# Substitutions in a nanobody against an actinomycete dehydrogenase

The target is an NAD(P)-dependent dehydrogenase of the short-subunit alcohol dehydrogenase family, from Actinomycetes.

Target sequence: MADLTGKSIIVTGAGQGIGLALARNFARNGASVTIAEYNPETAASAEAELVAEGLSVTAVAGDVRSRDDIARTVERALEKFGRIDGLVNNAQISFNGIPLIDHTDDQLQQSVESGAFGSIRFMQAVFPHMKEQGGGSIVNVTSSTALQGFEGGLGYVASKGAIMAATRTAAREWGRHGIRVNAYAPSAMTPASKAFSEAQPEQFAALLSAIPFGRLGDPDADVAPAVSFLLSDDSAFVTGQMFAIDGGQYISPM

Starting nanobody, numbered sequentially along the chain: QVQLVESGGGMVQPGGSLRLSCAASGFTSSNSLMSWVRRAPGKGPEWVSDILGKDDKTWYADSVKGRFTISRDNAKNTLYLQMNSLKPEDTALYYCARTEVSGQEGSDHWGQGTQVTVSS

Computed backbone of the complex, before any changes:
């Protein structure tokens, strides 16, 4: 397990799913965690769950599409924990199963605003603090579909492609400030994929057959530890990289 | 406990109308992306319509645009799909679903579905 003692980490979209598993793991490894979550009910329940375990966690209900909400989240992290050492940009609005010809401008805008712009704006908001502190680690969430395409997922794929571009750019510009910027592409059992498995078991079995490990990852056991490594001092020489944490679902040719 | 319960399906002649309901409990539906999805016999799921946020922004598949209207009654925490000018190709099991805004992809809760049958 990575040692995150004394680190202050913001995780967006962390009210449930992979984001909550990340927040749980980081806090269990000694971090103080700020959860940013669009849904105020899941924000409150995530905070209550983790605080009941004795973990150092605060949650802020907010919309990553809003610079004001981003600023409020950063201020909460600073007020509660005094510093910002890490950022995980996990939030994303997704519109599934929409053929490209039917994809509306509003749906595209919401996907790109929540994922790509939200990630960029959050990186911009934490940068002055990380620079003053002499370092930091940012982990963005992308997808192998940004490399391959995804039928019915134009807005999601476009957003994830822009996130990959932003990751590389930030790594090049901010390395001189000791700020590392990486991305990962997960394949995990989430509430959404669990619902899919129950509704469409034959399609789910076909999905699993394409994965070398034959299963989706567990957010807590398989995904969060790898992301924790990227936030820890153990990855101090790692920046600008994309990590497929997906049981071999996507294997890069290069 | 999150639950979604669809109702309002039935048999109808071509050109007819039906109104589907989806009663949500265990969460506030105006805080989530809510969807109608349908599954015709022998086919995979087909997205029909979405509604997002307290502003009730809506989207429709081309196959239903102008004929179907998604709406929500926040006081009853209930989602609706008004279906007009129904065609035999609209015959399907209709589900409502919650899509997490903070998630990676997909819907995390589905109802049991309500059957709509349009036959001449």
């Amino acid at each position: 397990m990575a040692d995150l003692t004394g680190k202050s980490i913001i995780v967006t979209g962390a009210g449930q799913g992979i984001g909550l598993a990340l927040a749980r793991n980081f806090a269990r490894n000694g971090a103080s965690v700020t959860i940013a979550e669009y849904n105020p009910e899941t924000a409150a329940s995530a905070e209550a769950e983790l605080v009941a375990e004795g973990l150092s966690v605060t949650a802020v209900a907010g919309d990553v599409r809003s610079r004001d909400d981003i600023a409020r989240t950063v201020e909460r992290a600073l007020e509660k924990f005094g510093r910002i050492d890490g950022l995980v940009n996990n939030a994303q609005i997704s519109f599934n199963g929409i053929p490209l010809i039917d994809h509306t401008d509003d749906q595209l805008q919401q996907s790109v605003e929540s994922g790509a712009f939200g990630s960029i704006r959050f990186m911009q908001a934490v940068f002055p603090h990380m620079k003053e502190q002499g370092g930091g680690s940012i982990v963005n969430v992308t997808s192998s579909t940004a490399l391959q395409g995804f039928e019915g997922g134009l807005g999601y794929v476009a957003s994830k492609g822009a996130i990959m571009a932003a990751t590389r750019t930030a790594a090049r510009e901010w390395g001189r400030h000791g700020i590392r910027v990486n991305a990962y592409a997960p394949s995990a059992m989430t509430p959404a994929s669990k619902a899919f498995s129950e509704a469409q078991p034959e399609q789910f079995a076909a999905l699993l057959s394409a994965i070398p490990f034959g299963r989706l990852g567990d957010p807590d056991a398989d995904v969060a530890p790898a992301v924790s490594f990227l936030l820890s001092d153990d990855s101090a020489f790692v920046t600008g990289q994309m990590f497929a944490i997906d049981g071999g679902q996507y294997i890069s040719p290069m | 406990q999150v639950q979604l319960v669809e109702s309002g399906g039935g048999m109808v002649q071509p050109g007819g109308s039906l109104r589907l309901s989806c009663a949500a409990s265990g969460f506030t539906s105006s805080n989530s992306l809510m969807s109608w999805v349908r599954r015709a016999p022998g086919k995979g799921p087909e997205w029909v319509s979405d509604i997002l946020g307290k502003d009730d922004k809506t989207w429709y598949a081309d196959s239903v645009k102008g004929r179907f209207t998604i709406s929500r009654d926040n006081a009853k925490n209930t989602l609706y799909l008004q279906m007009n000018s129904l065609k035999p190709e609209d015959t399907a099991l209709y589900y409502c679903a919650r899509t997490e805004v903070s998630g990676q992809e997909g819907s995390d809760h589905w109802g049991q579905g309500t059957q709509v049958t349009v036959s001449s």

All structures and binding outcomes here are computed, not measured.

## Isoleucine in place of Trp59

In CDR2 of the binder, Trp59 lies against the target's Phe95, Thr104, Asp106 and Gln107 and hydrogen-bonds to Thr104. If the binder acquires isoleucine here, the complex is predicted to be less stable. The mutant has no reliable pose, perhaps because isoleucine supplies neither a broad ring nor a hydrogen-bond donor.

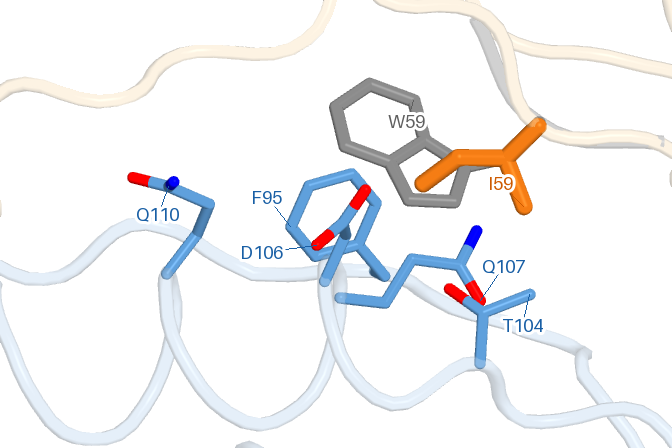
Isoleucine (orange) in place of Trp59 (gray), overlaid on the earlier pose, with target residues Phe95, Thr104, Asp106, Gln107 and Gln110 (blue). Each close-up shows one of several predicted models, with close polar atoms joined by dashes; the description keeps to bonds found in a majority of the models.

## Leucine in place of Trp59

This mutant exchanges the same ring, with its bond to the target's Thr104, for leucine. Relative to the running best, still the starting design, predicted binding deteriorates. No dependable placement emerges, which suggests that moving the branch point of an aliphatic side chain does not make up for the indole.

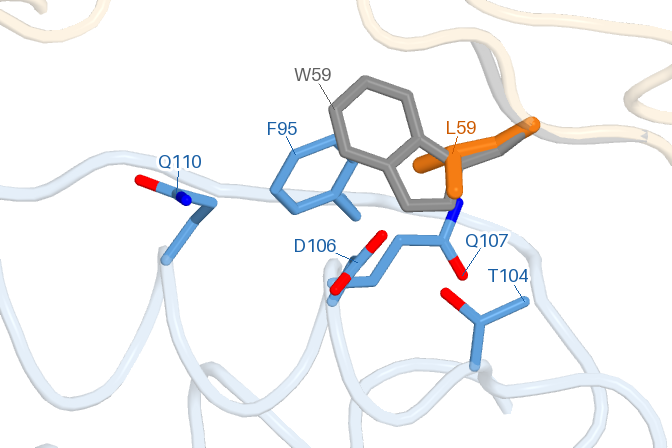
Leucine in place of Trp59, overlaid on the earlier pose, with target residues Phe95, Thr104, Asp106, Gln107 and Gln110.

## Phenylalanine in place of Asp108

The binder's Asp108, in CDR3, rests against Pro191 and Ala192 in a target helix. Given phenylalanine, the mutant is expected to fall short of the running best. Its position on the target is uncertain, but a bulky, nonpolar ring may fit poorly where a small carboxylate sat.

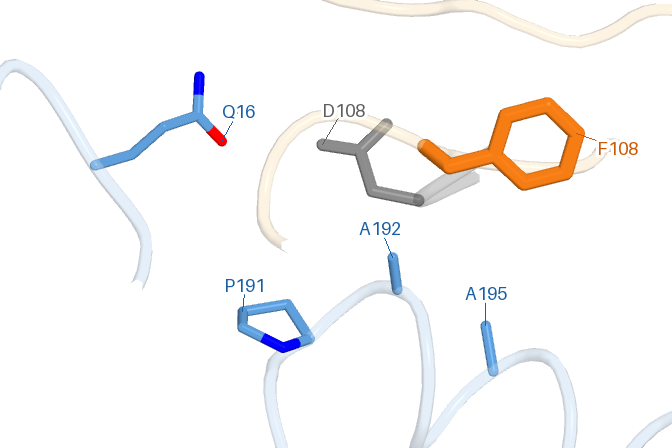
Phenylalanine in place of Asp108, with target residues Gln16, Pro191, Ala192 and Ala195.

## Valine in place of Trp59

Valine replaces the binder tryptophan that covers the target's Phe95, Thr104, Asp106 and Gln107. Modelled against the target, this mutant shows a loss in affinity. It cannot be placed with confidence, and valine is probably too short to span the patch, besides being unable to hydrogen-bond through its side chain.

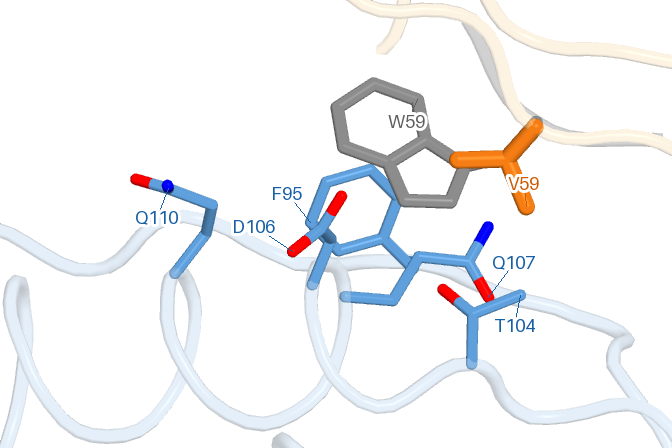
Valine in place of Trp59, overlaid on the earlier pose, with target residues Phe95, Thr104, Asp106, Gln107 and Gln110.

## Leucine in place of Val101

Val101, in the binder's CDR3, makes hydrophobic contact with the target's Tyr38 and Ile93. As long as leucine occupies this position, the binder is predicted to underperform the running best. No trustworthy pose shows why, though the space may be too tight for an extra carbon. The starting design remains the running best.

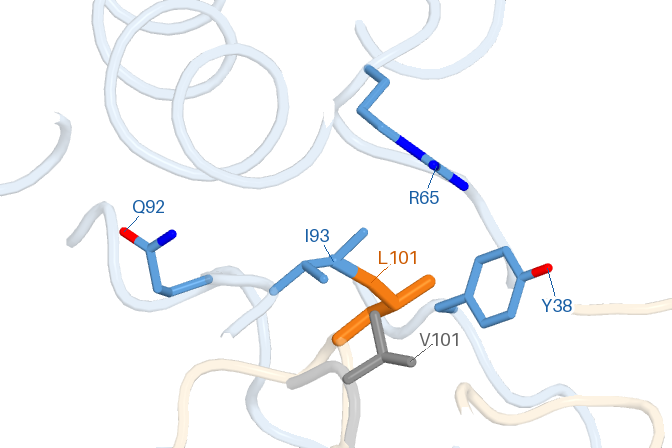
Leucine in place of Val101, with target residues Tyr38, Arg65, Gln92 and Ile93.

## Arginine in place of Lys54 and lysine in place of Arg98

The binder's Lys54, in CDR2, has no lasting contact with the target, and its Arg98, in CDR3, only grazes the target's Gln16. With arginine at 54 and lysine at 98, the complex is predicted to be far more stable.

Arg54 lies against the target's Tyr38 and forms hydrogen bonds with it that involve the backbones of both residues, while Lys98 makes no persistent contact. Elsewhere, the binder's Asp55 gains a salt bridge to the target's Arg65, although it also nears the like-charged Asp63. Binder Asn31 gains a hydrogen bond to target Asn39, and binder Ser102 loses contact with target Gly13.

Arginine's flat, donor-rich guanidinium group may help anchor CDR2, but neither substitution is tested alone, so the credit belongs to the pair. Both are carried forward.

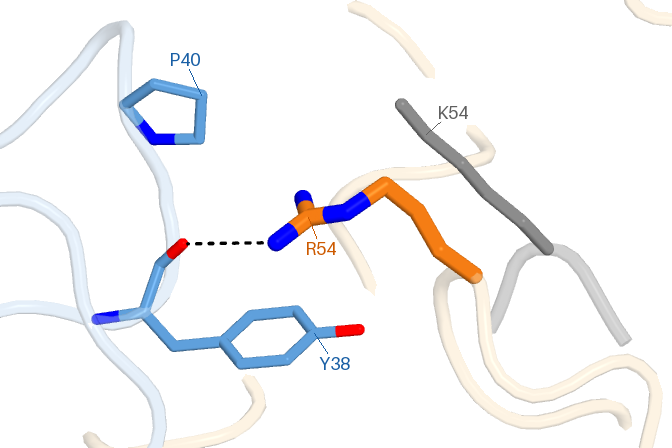
Arginine in place of Lys54, with target residues Tyr38 and Pro40.

## Glycine in place of Asp56

Asp56, in the binder's CDR2, does not consistently touch the target. With glycine there, predicted binding improves on the running best. Gly56 makes no regular contact either, and the hydrogen bond from binder Asn31 to target Asn39 disappears, so the contacts do not explain the gain. Glycine may simply let the loop turn more easily. It joins the running best.

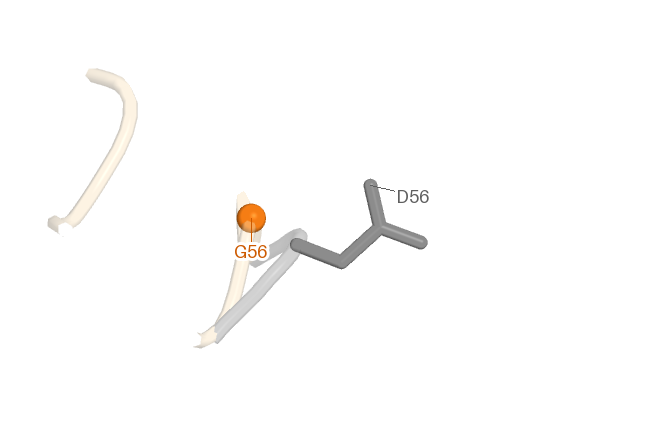
Glycine in place of Asp56, with no target residue near enough to be drawn.

## Methionine in place of Asp108

In the running best, Asp108 hydrogen-bonds to the target's Gln16 and touches its Pro191. Given methionine, the mutant is expected to fall far short of the running best, and its pose is unresolved. Methionine and phenylalanine both remove the carboxylate and add nonpolar bulk, which suggests that this site prefers a short, polar side chain.

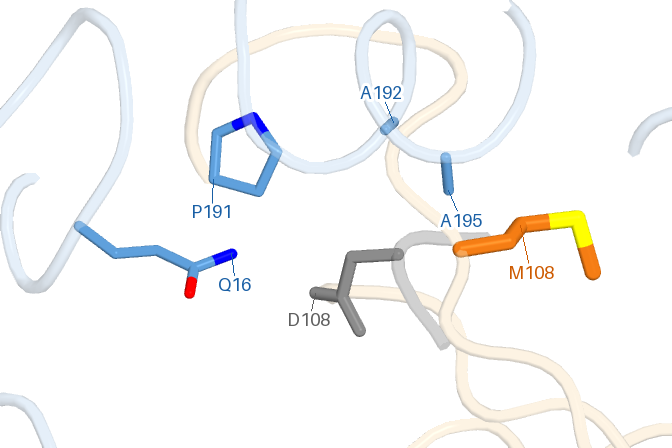
Methionine in place of Asp108, overlaid on the earlier pose, with target residues Gln16, Pro191, Ala192 and Ala195.

## Tyrosine in place of Trp59

The binder's Trp59 now contacts the target's Phe95, Thr104, Asp106, Gln107 and Gln110, with its hydrogen bond directed to Asp106. The tyrosine mutant shows a computed gain in affinity. Tyr59 gives up Thr104 and Gln110 but keeps the other contacts, including a hydrogen bond to Asp106. Since it touches less of the target, its advantage may lie in a hydroxyl better placed to meet that carboxylate. Tyr59 is carried forward.

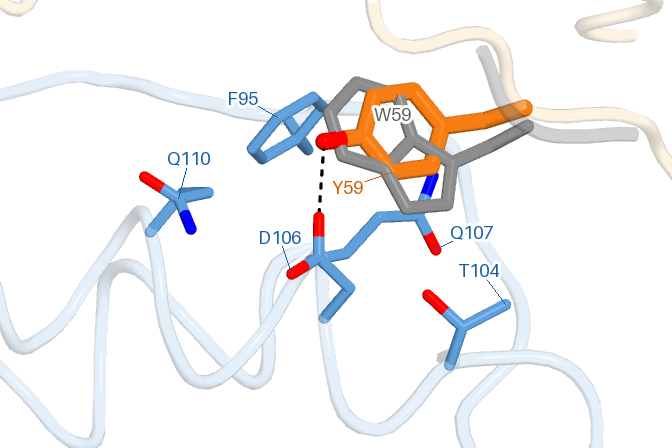
Tyrosine in place of Trp59, with target residues Phe95, Thr104, Asp106, Gln107 and Gln110.

## Valine in place of Thr28

Thr28, in the binder's CDR1, hydrogen-bonds to the target's Glu41 through both backbone and side chain. As long as it carries valine here, the binder is predicted to underperform the running best by a wide margin. Val28 only brushes Glu41, and both bonds are gone. Because valine is nearly threonine's shape, the missing hydroxyl is the likely cause.

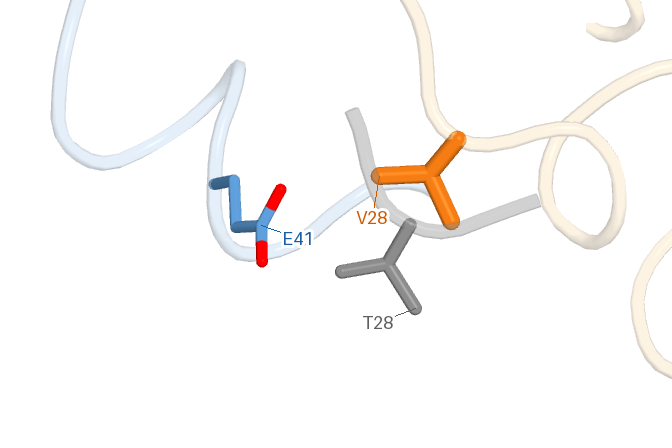
Valine in place of Thr28, with target residue Glu41.

## Phenylalanine in place of Tyr59

The binder's Tyr59 rests on the target's Phe95, Asp106 and Gln107 and hydrogen-bonds to Asp106. If phenylalanine takes its place, the complex is predicted to be far less stable. No convincing pose results. Only the hydroxyl has been removed, which implies that a ring alone is insufficient and that the donor offered by tyrosine or tryptophan matters.

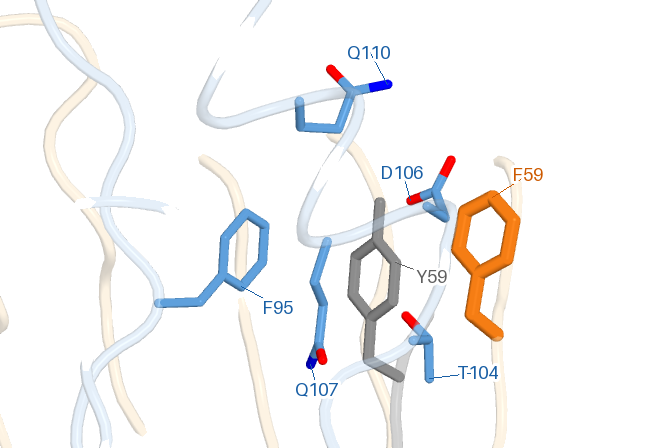
Phenylalanine in place of Tyr59, with target residues Phe95, Thr104, Asp106, Gln107 and Gln110.

## Leucine in place of Phe27

Phe27, in the binder's CDR1, makes only glancing contact with the target's Glu41. With leucine, predicted binding deteriorates sharply relative to the running best. The mutant lacks a settled pose, and so slight a contact cannot explain the loss. The ring may instead support CDR1 from within, positioning the neighbouring Thr28.

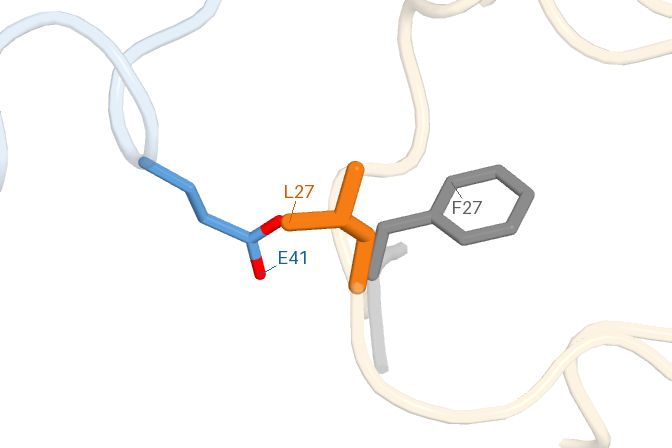
Leucine in place of Phe27, overlaid on the earlier pose, with target residue Glu41.

## Tryptophan in place of Leu52

Leu52, in the binder's CDR2, sits against the target's Ile93 and Gln110. Given tryptophan, the mutant is expected to bind far more weakly than the running best. Its contacts cannot be reliably assigned, but the indole plausibly crowds a space that suits leucine.

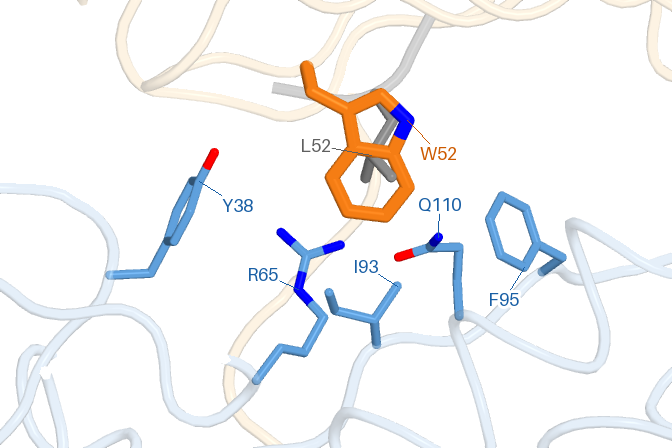
Tryptophan in place of Leu52, with target residues Tyr38, Arg65, Ile93, Phe95 and Gln110.

## Methionine in place of Gln104

Gln104, in the binder's CDR3, hydrogen-bonds to the target's Asn90 and Lys160 and lies along its Gln92, bonded backbone to backbone. Modelled against the target, the methionine mutant shows essentially no change in affinity. Met104 loses the hydrogen bonds but nestles against the target's Gln92, Val141 and Pro186, so nonpolar contact may offset the polar loss. The running best keeps Gln104.

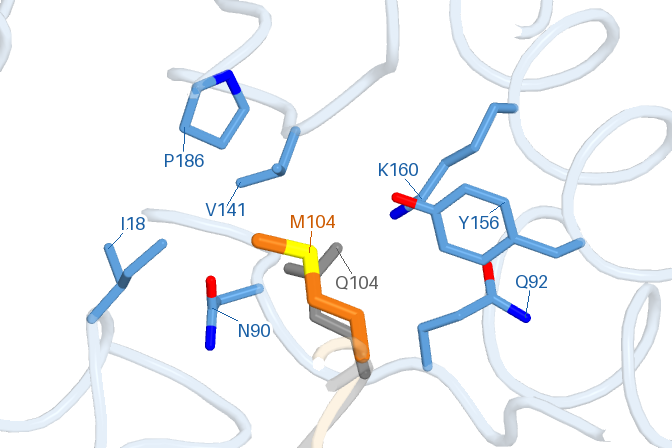
Methionine in place of Gln104, with target residues including Asn90, Gln92, Val141, Lys160 and Pro186.

## Arg54, Gly56, Tyr59 and Lys98 together

The best design overall carries these four substitutions and is predicted to bind far better than the starting nanobody, through a confidently modelled interface.

Final sequence: QVQLVESGGGMVQPGGSLRLSCAASGFTSSNSLMSWVRRAPGKGPEWVSDILGRDGKTYYADSVKGRFTISRDNAKNTLYLQMNSLKPEDTALYYCAKTEVSGQEGSDHWGQGTQVTVSS

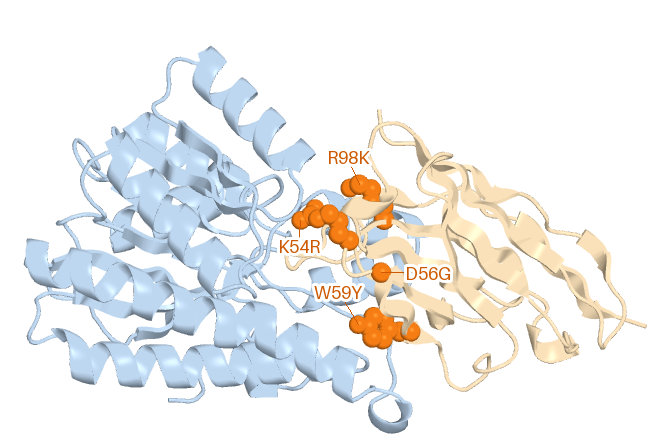
The whole final complex, with the target pale blue, the binder pale orange and the side chains that differ from the start as orange spheres.

## What the target wants from a binder

In CDR2, the predictions favor an aromatic hydrogen-bond donor at position 59, preferably tyrosine, facing the target's Phe95 and Asp106. They also favor leucine over tryptophan at 52, glycine at 56, and arginine at 54 against the target's Tyr38, the last tested only alongside lysine at 98.

In CDR1, they favor Phe27 and a hydroxyl at 28 for the target's Glu41. In CDR3, they favor a compact valine at 101 against the target's Tyr38 and Ile93, and aspartate at 108 near its Gln16, while binder position 104 accepts either glutamine or methionine.

On these predictions, the changes to avoid in the binder are added nonpolar bulk at 52, 101 or 108, loss of the ring at 27, and removal of the side-chain donor at 28 or 59.